Single and paired replacements in a nanobody against an HMA domain-containing protein

The target is an HMA domain-containing protein from Pedobacter antarcticus.

Target sequence: MAPLENIETLSLPVLGMTCAACAGSVESIIGSQPGVNKAEVNYATQSVKILFRPDQVQPTTFQKAVQSIGYDLILDTESGKEKQSP

Starting nanobody, numbered sequentially along the chain: QVQLQESGGGLVQAGGSLRLSCAASGSISSFSMMGWYRQAPGKLRELVAAIFSGGGTAYADSVKGRFTISRDNAKNTVYLQMNSLKAEDTAVYYCNAARIRDSEQYKYWGQGTQVTVSS

Predicted complex (target, then binder):
């Protein structure tokens, strides 16, 4: 049925993204993954919003992709410890 | 509208080398990223290497030091030089390109080329 596109949305922190051009690389490498509909970086908040099909791709794939270009993607976004960074 | 044509796959002995080519139907400078994915039987398609419009590159950990991605803007072609090949490199290799315009993402795929590494 129509809503069975099974699209999930995640917003995850990206570490090490020190320039606006880096945002494009992050968007491209995540967005190129099979099963990803869209990846949109918000440079001001240092995060990426990913629309994807969880039956085709897993967040660990996004993390590996971001790490391969020299940054990190934090998969545990609801941890209080992550939010308590000074 | 965008067409990617892969070539250079085949059968190669372990320890050998192979060079894949991916020719684009238009200027490769219009893409934010070009790269290679691979898929082995029963596995998900995984990123192997990427080259970005700014010249930066990325590699999967399993291929670092053995594979090199490069591009030739005059020929609108991206290459993957694969050295020291191992049996686990056996897969169908897909050329991929991505374009970002106004926060919209477009991605394009080739048909794939088989790489088989024999012992």
């Amino acid at each position: 049925m129509a809503p069975l596109e099974n699209i999930e949305t995640l917003s995850l922190p990206v570490l090490g993204m020190t320039c606006a051009a880096c945002a494009g690389s992050v968007e491209s490498i995540i967005g190129s993954q099979p099963g990803v509909n869209k990846a949109e970086v918000n440079y001001a908040t240092q995060s990426v919003k990913i629309l994807f099909r969880p039956d085709q791709v897993q967040p660990t794939t996004f993390q590996k992709a971001v790490q391969s270009i020299g940054y990190d993607l934090i998969l545990d976004t609801e941890s209080g410890k992550e939010k308590q960074s000074p | 509208q965008v067409q990617l044509q892969e070539s250079g796959g085949g059968l190669v002995q372990a320890g050998g080398s192979l060079r894949l080519s991916c020719a684009a139907s238009g200027s490769i400078s219009s893409f934010s990223m070009m790269g290679w994915y691979r898929q082995a039987p029963g596995k998900l398609r995984e990123l192997v290497a990427a080259i970005f419009s700014g010249g930066g590159t990325a590699y999967a950990d399993s291929v670092k030091g053995r594979f090199t991605i490069s591009r030739d803007n005059a020929k609108n072609t991206v290459y993957l030089q694969m050295n020291s090949l191992k049996a686990e490199d056996t897969a169908v290799y897909y050329c991929n390109a991505a374009r970002i315009r106004d926060s919209e993402q477009y991605k394009y795929w080739g048909q794939g080329t088989q790489v088989t590494v024999s012992s």

Every structure and outcome described here is a computational prediction, and none is a measurement.

Round 1 takes the starting nanobody as the template and replaces F to M at position 52 (CDR2) and K to L at position 107 (CDR3). F52 rests against the target's helical S25, I29 and I69, while K107 touches target S32 and hydrogen-bonds to the backbone of G31, Q33 and V36. The variant underperforms in silico and cannot be placed reliably. Leucine cannot make lysine's hydrogen bonds, a plausible cause, though either replacement could be responsible.

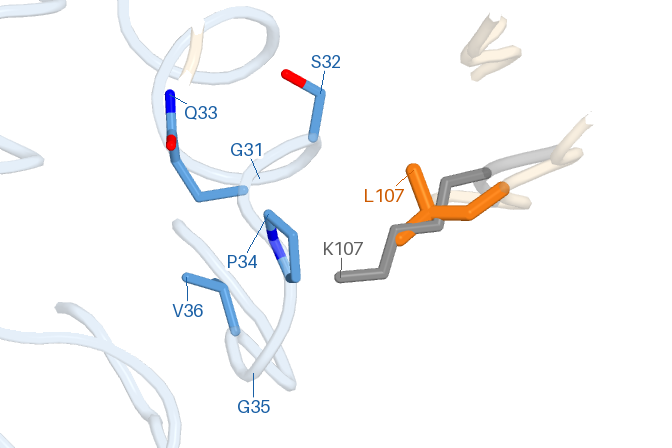
K to L at position 107 near target G31 through V36, with the old side chain gray, the new one orange and the target blue. The close-ups each come from a single predicted structure, whose polar contacts are dashed; the text goes by what most predictions agree on, which may be fewer bonds.

Round 2 introduces Y to M at position 59 (CDR2) and Q to H at position 105 (CDR3). Y59 grazes target S68, and Q105 touches target A39 and hydrogen-bonds to the backbone of E27 and A39. This pair outperforms the template in silico and takes its place. M59 forms a backbone-to-backbone hydrogen bond with S68. H105 gives up the E27 bond, keeps the A39 bond and lies against K38 and A39. A flat, polar ring may suit this target strand, but the two contributions cannot be separated.

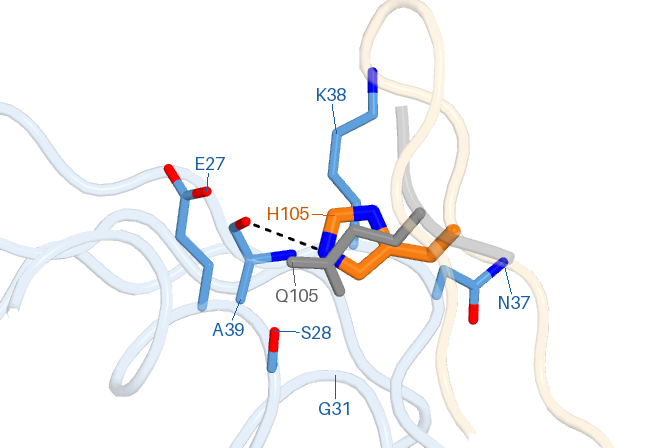
Q to H at position 105, with target E27, N37, K38 and A39.

Round 3 pairs S to K at position 103 (CDR3) with K to R at position 107. S103 only brushes target K38 and E40, whereas K107 bonds to the target backbone. In silico the variant underperforms by a wide margin, with no dependable binding mode. K103 may be repelled by target K38, and arginine's broad tip may fit poorly where lysine's compact amine sits.

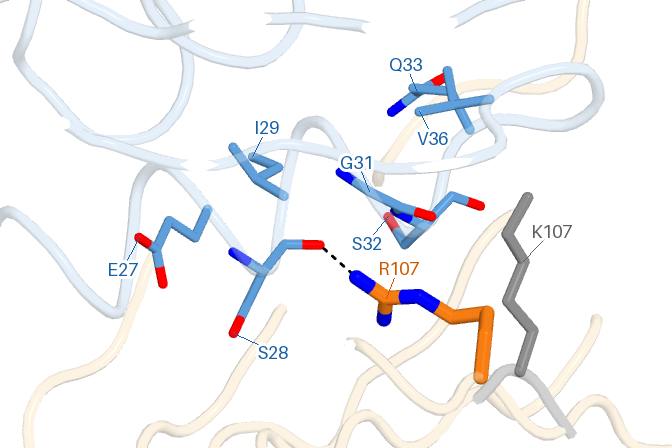
K to R at position 107, with target G31, S32, Q33 and V36.

Round 4 tests T to I at position 57 (CDR2) and H to D at position 105. T57 has marginal contact with target S68 and I69, and H105 lies along target K38 and A39. The result underperforms heavily in silico, and its placement is uncertain. Aspartate lacks the ring and may bring negative charge too close to target E27, although I57 could also contribute.

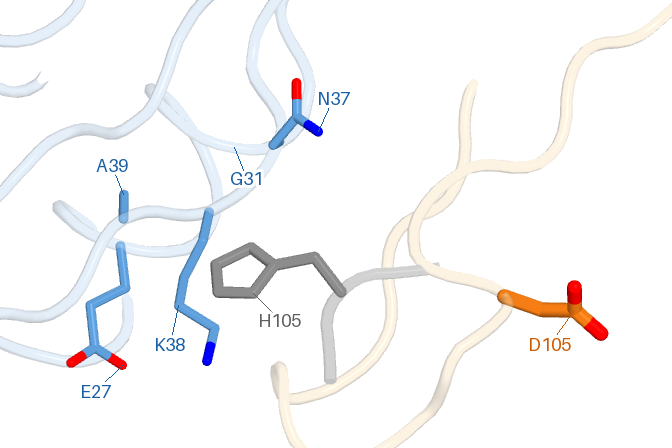
H to D at position 105, overlaid on the template's pose, near target E27, K38 and A39.

Round 5 makes one replacement, F to Y at position 52, whose ring in this template contacts target S25, S28, I29 and I69. It underperforms sharply in silico and yields no trustworthy complex. Since only a hydroxyl is added, this partly hydrophobic site probably lacks either room or a bonding partner for it.

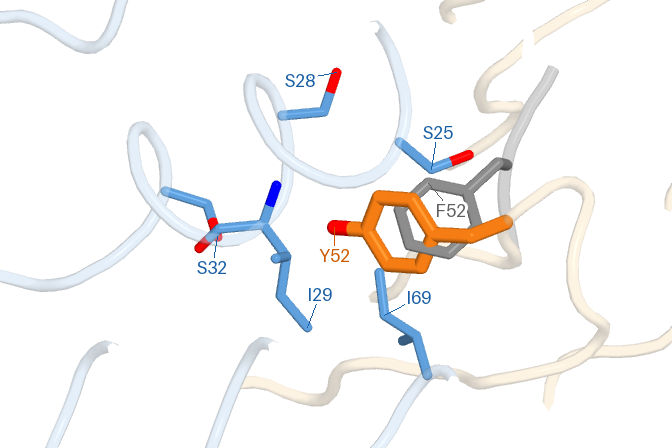
F to Y at position 52, with target S25, S28, I29 and I69.

Round 6 combines S to A at position 32 (CDR1) with H to T at position 105. The binder's S32 hydrogen-bonds to target S28, and H105 to the backbone of target A39. The combination underperforms in silico. A32 retains only a faint contact with S28, and T105 touches G31 instead of K38 and A39. Each site loses a hydrogen bond, so either may explain the decline.

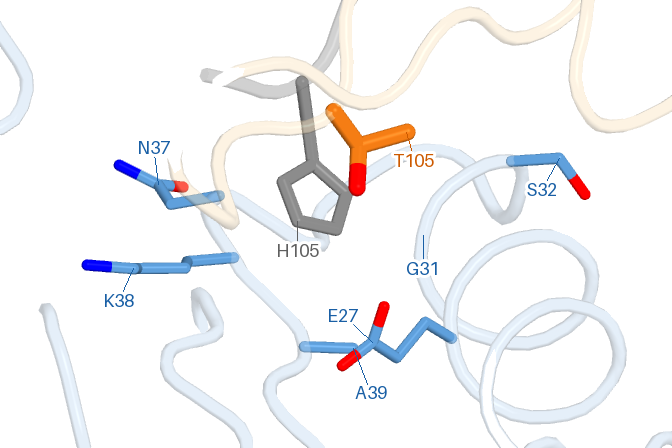
H to T at position 105, with target G31, K38 and A39.

Round 7 changes only K to I at position 107, where lysine bonds to the backbone of target G31, Q33 and V36. The design greatly underperforms in silico, and no orientation is predicted with confidence. The amine likely caps exposed carbonyls where the target helix runs into a loop, which a hydrocarbon side chain cannot do.

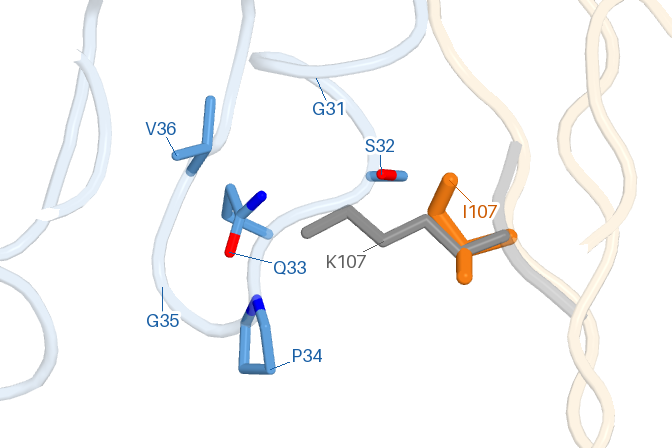
K to I at position 107, with target G31, S32, Q33 and V36.

Round 8 brings S to I at position 32 and F to W at position 52. Both original residues meet target S28, the serine through a hydrogen bond, and F52 also covers target S25, I29 and I69. Here the variant underperforms severely in silico, without a credible docking arrangement. Both new side chains are larger and may crowd the helix, and isoleucine also removes the bonding hydroxyl.

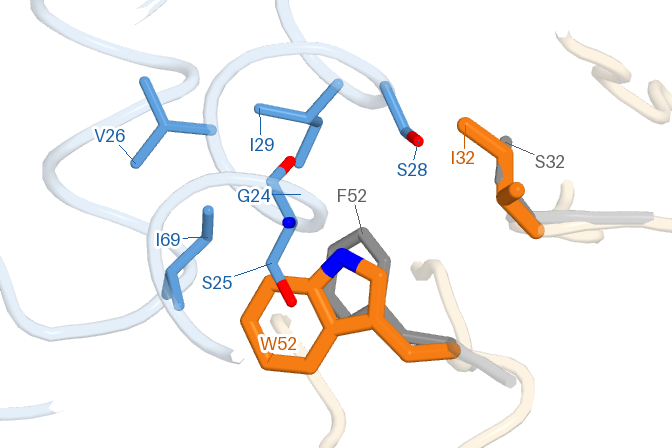
F to W at position 52 and S to I at position 32, overlaid on the template's pose, near target S25, S28, I29 and I69.

Round 9 tries A to Y at position 58 (CDR2), where alanine sits against target S68 and I69. This replacement strongly underperforms in silico and leaves the complex poorly defined. If even a methyl group reaches the target here, there is probably little space for an aromatic ring.

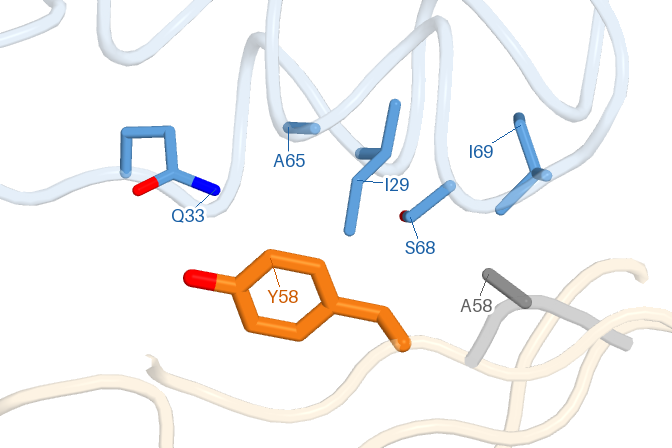
A to Y at position 58, with target I29, S68 and I69.

Round 10 examines S to W at position 32, the binder serine that hydrogen-bonds to target S28. The variant underperforms by a large margin in silico and has no reliable pose. Alanine, isoleucine and tryptophan all appear in poorer designs, suggesting a need for something both small and polar, though only tryptophan is tested alone.

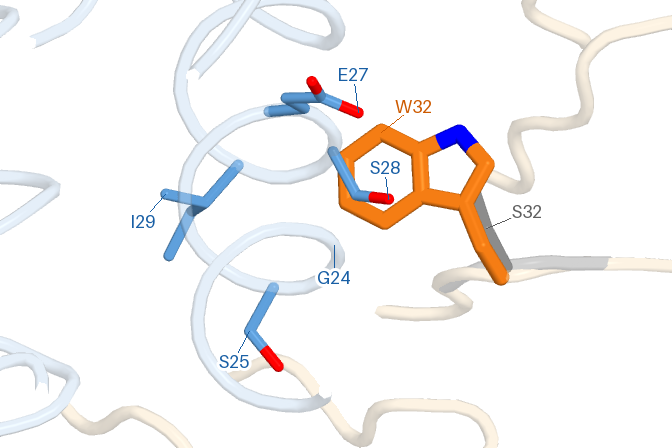
S to W at position 32, overlaid on the template's pose, near target G24, S25 and S28.

Round 11 makes two CDR3 replacements, A to L at position 98 and S to G at position 103. A98 scarcely reaches target S28 and S32, and S103 skims target K38 and E40. The variant outperforms in silico and becomes the template. L98 settles against S28 and G31, and the G103 backbone hydrogen-bonds to K38. Meanwhile binder M33 loses contact with target I29, and binder A58 loosens from S68 and I69. Leucine may fill space above the helix's small residues, and glycine may let the loop adjust, but neither is tested separately.

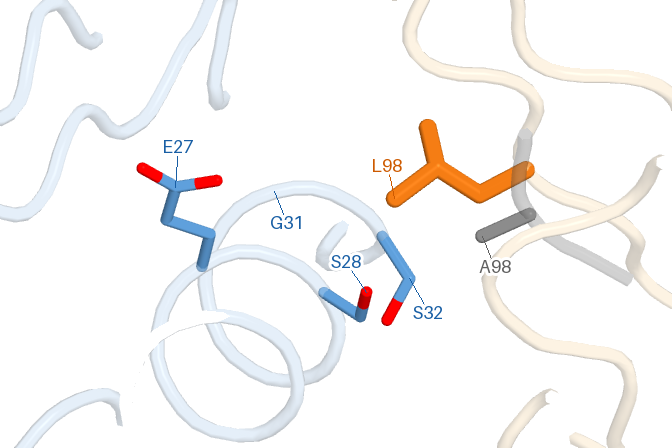
A to L at position 98, with target S28, G31 and S32.

Round 12 joins F to Y at position 52 with H to R at position 105. F52 covers the target patch around I29 and I69, and H105 now touches target G31 as well as K38 and A39. In silico the pair underperforms badly, with no convincing placement. Y52 was already costly alone, so this says little about arginine, although its charge could be unwelcome beside K38.

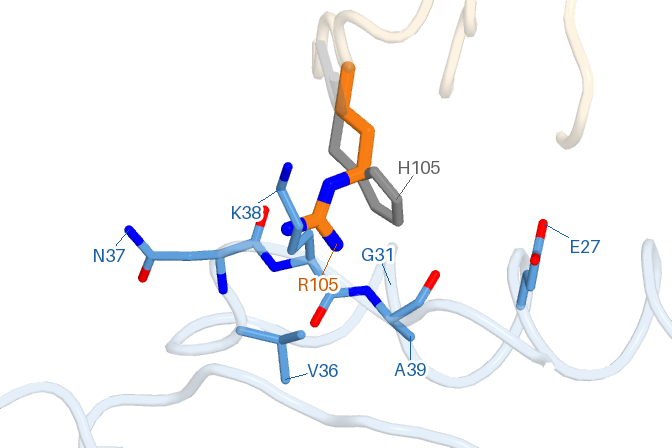
H to R at position 105, overlaid on the template's pose, near target G31, K38 and A39.

Round 13 introduces E to Y at position 104 (CDR3) and H to T at position 105. E104 forms a salt bridge with target K38, and H105 bonds to the backbone of target A39. The design underperforms in silico. Y104 merely leans on K38, while T105 touches G31 and N37 and bonds to the backbone of V36 and N37. Binder G103 shifts its bond from K38 to the A39 backbone, and K107 shifts one from Q33 to G31. The new bonds apparently do not compensate for the lost salt bridge and histidine contacts.

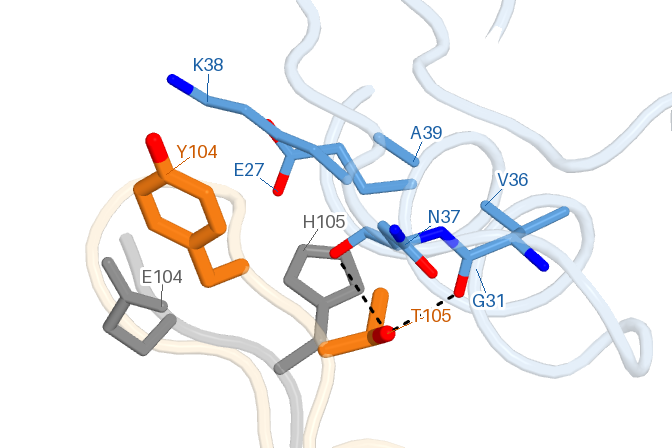
H to T at position 105 and E to Y at position 104, with target V36, N37, K38 and A39.

Round 14 tests M to E at position 33 (CDR1) with K to R at position 107. M33 contacts target S28 and S32, and K107 bonds to the backbone of target Q33 and V36. This variant underperforms steeply in silico, and its binding mode is unresolved. Glutamate may bury a charge against the helix. Arginine again accompanies a large drop, hinting that positive charge is not enough at position 107.

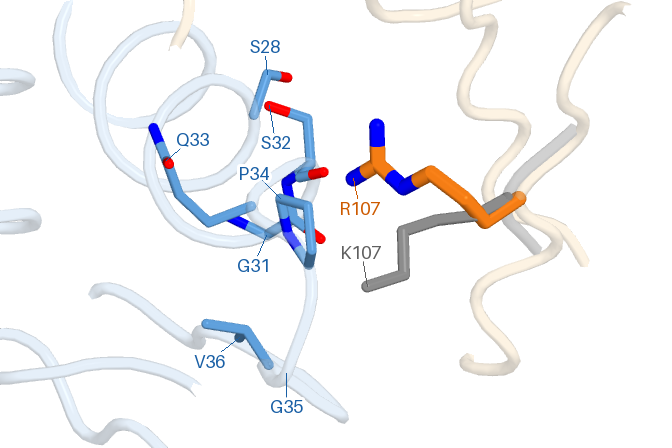
K to R at position 107, overlaid on the template's pose, near target G31, Q33 and V36.

Round 15 changes N to G at position 96 (CDR3) and G to N at position 103. N96 just reaches target S32, and the G103 backbone bonds to target K38. The variant performs about on par in silico, so the template stays. G96 has no persistent target contact, while N103 keeps the K38 bond and adds one to E40. In the binder's framework, L44 and L47 gain contact with target Q56 and Q33, respectively, but Y37 loses some of its hold on S32 and Q33. K107 regains its G31 bond. Gains and losses seem to cancel.

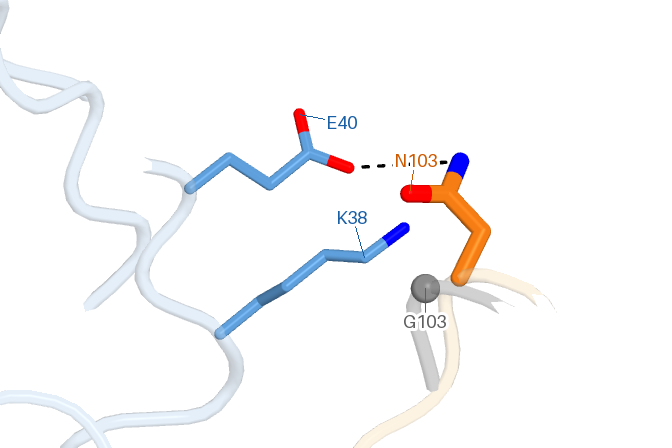
G to N at position 103, with target K38 and E40.

Round 16 combines F to I at position 52 with K to L at position 107. F52 spans target S25, S28, I29 and I69, and K107 bonds to the target loop's backbone. The combination falls far behind, underperforming in silico. I52 reaches only S25 and I69, and L107 touches S32 without any hydrogen bond. Binder N96 gains a bond to the target S32 backbone, while M33 loses S28. Reduced coverage of the helix and the missing amine probably both matter.

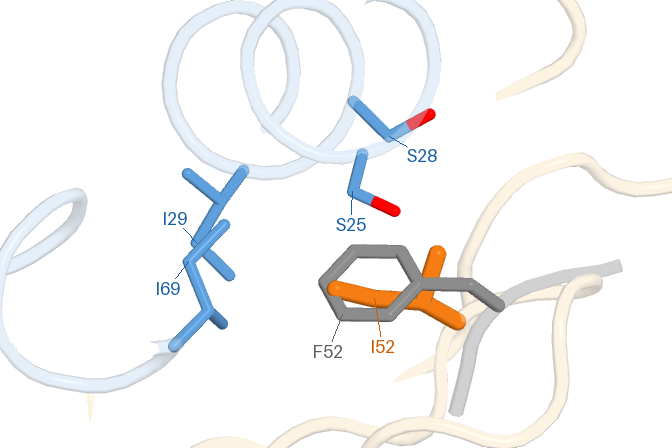
F to I at position 52, with target S25, S28, I29 and I69.

Round 17 makes the single replacement M to I at position 33, where methionine contacts target S28 and S32. It outperforms in silico and is carried forward as the template. I33 lies against S28 and I29, and binder K107 recovers its bond to the G31 backbone. The stiffer, branched side chain likely fits better against the hydrophobic I29.

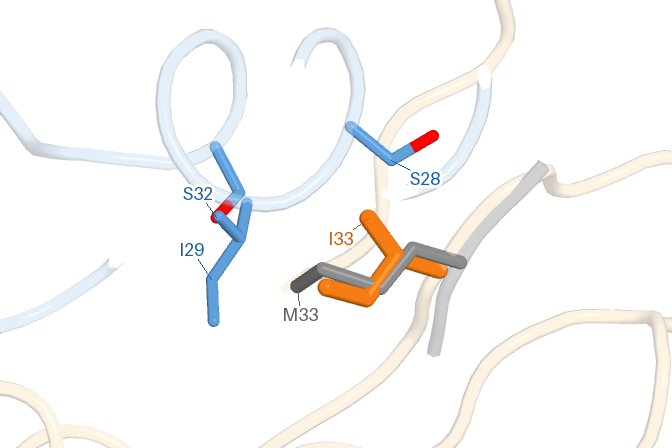
M to I at position 33, with target S28, I29 and S32.

Round 18 pairs A to P at position 58 with L to I at position 98. A58 lightly contacts target I29, S68 and I69, and L98 rests on target S28, G31 and S32. The variant underperforms substantially in silico and cannot be positioned with confidence. Proline may distort the binder's backbone, or isoleucine's earlier branch may spoil the fit to the helix.

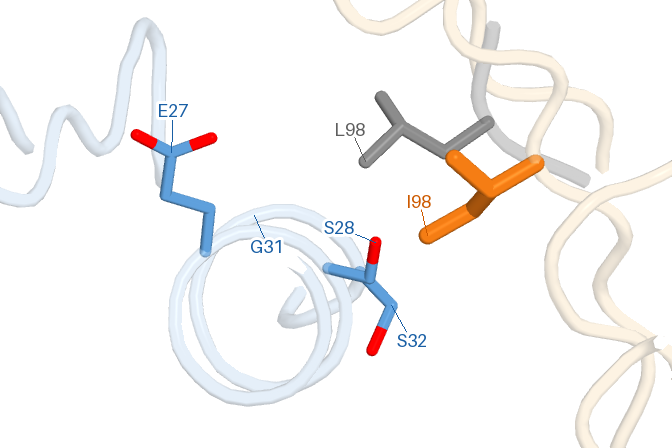
L to I at position 98, with target S28, G31 and S32.

The best design is the round 17 template, carrying I33, M59, L98, G103 and H105. It far outperforms the starting nanobody in silico, although its predicted interface is only moderately confident.

Final sequence: QVQLQESGGGLVQAGGSLRLSCAASGSISSFSIMGWYRQAPGKLRELVAAIFSGGGTAMADSVKGRFTISRDNAKNTVYLQMNSLKAEDTAVYYCNALRIRDGEHYKYWGQGTQVTVSS

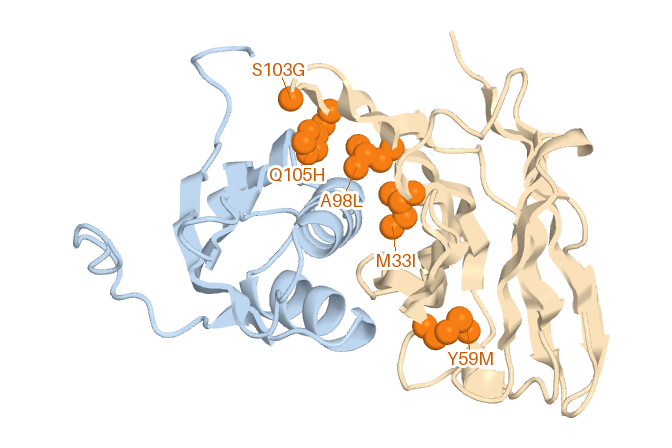
The final complex, with the target pale blue, the binder pale orange and side chains that differ from the start as orange spheres.

The predictions favor a binder that covers the target helix from S25 to S32 with closely fitting hydrophobic side chains: phenylalanine at position 52, which also reaches target I69, isoleucine at 33 and leucine at 98. Polar residues complete the fit, with serine at binder position 32 bonding to target S28 and lysine at 107 bonding to the backbone of target G31, Q33 and V36. Histidine is favored at 105, along target K38 and A39, though the evidence comes only from paired replacements. Framework Y37, R45, L47 and W109, never varied, contact target I29 and the stretch from S32 to P34.

The predictions weigh most clearly against bulky aromatics at binder positions 32 and 58, an added hydroxyl at 52 and a hydrophobic side chain at 107. Less directly, they disfavor arginine at 107, a charge at 33 or 105, and giving up E104 opposite target K38. Position 103 appears to accept glycine or asparagine, but extra hydrogen bonds in CDR3 do not by themselves ensure better predicted binding.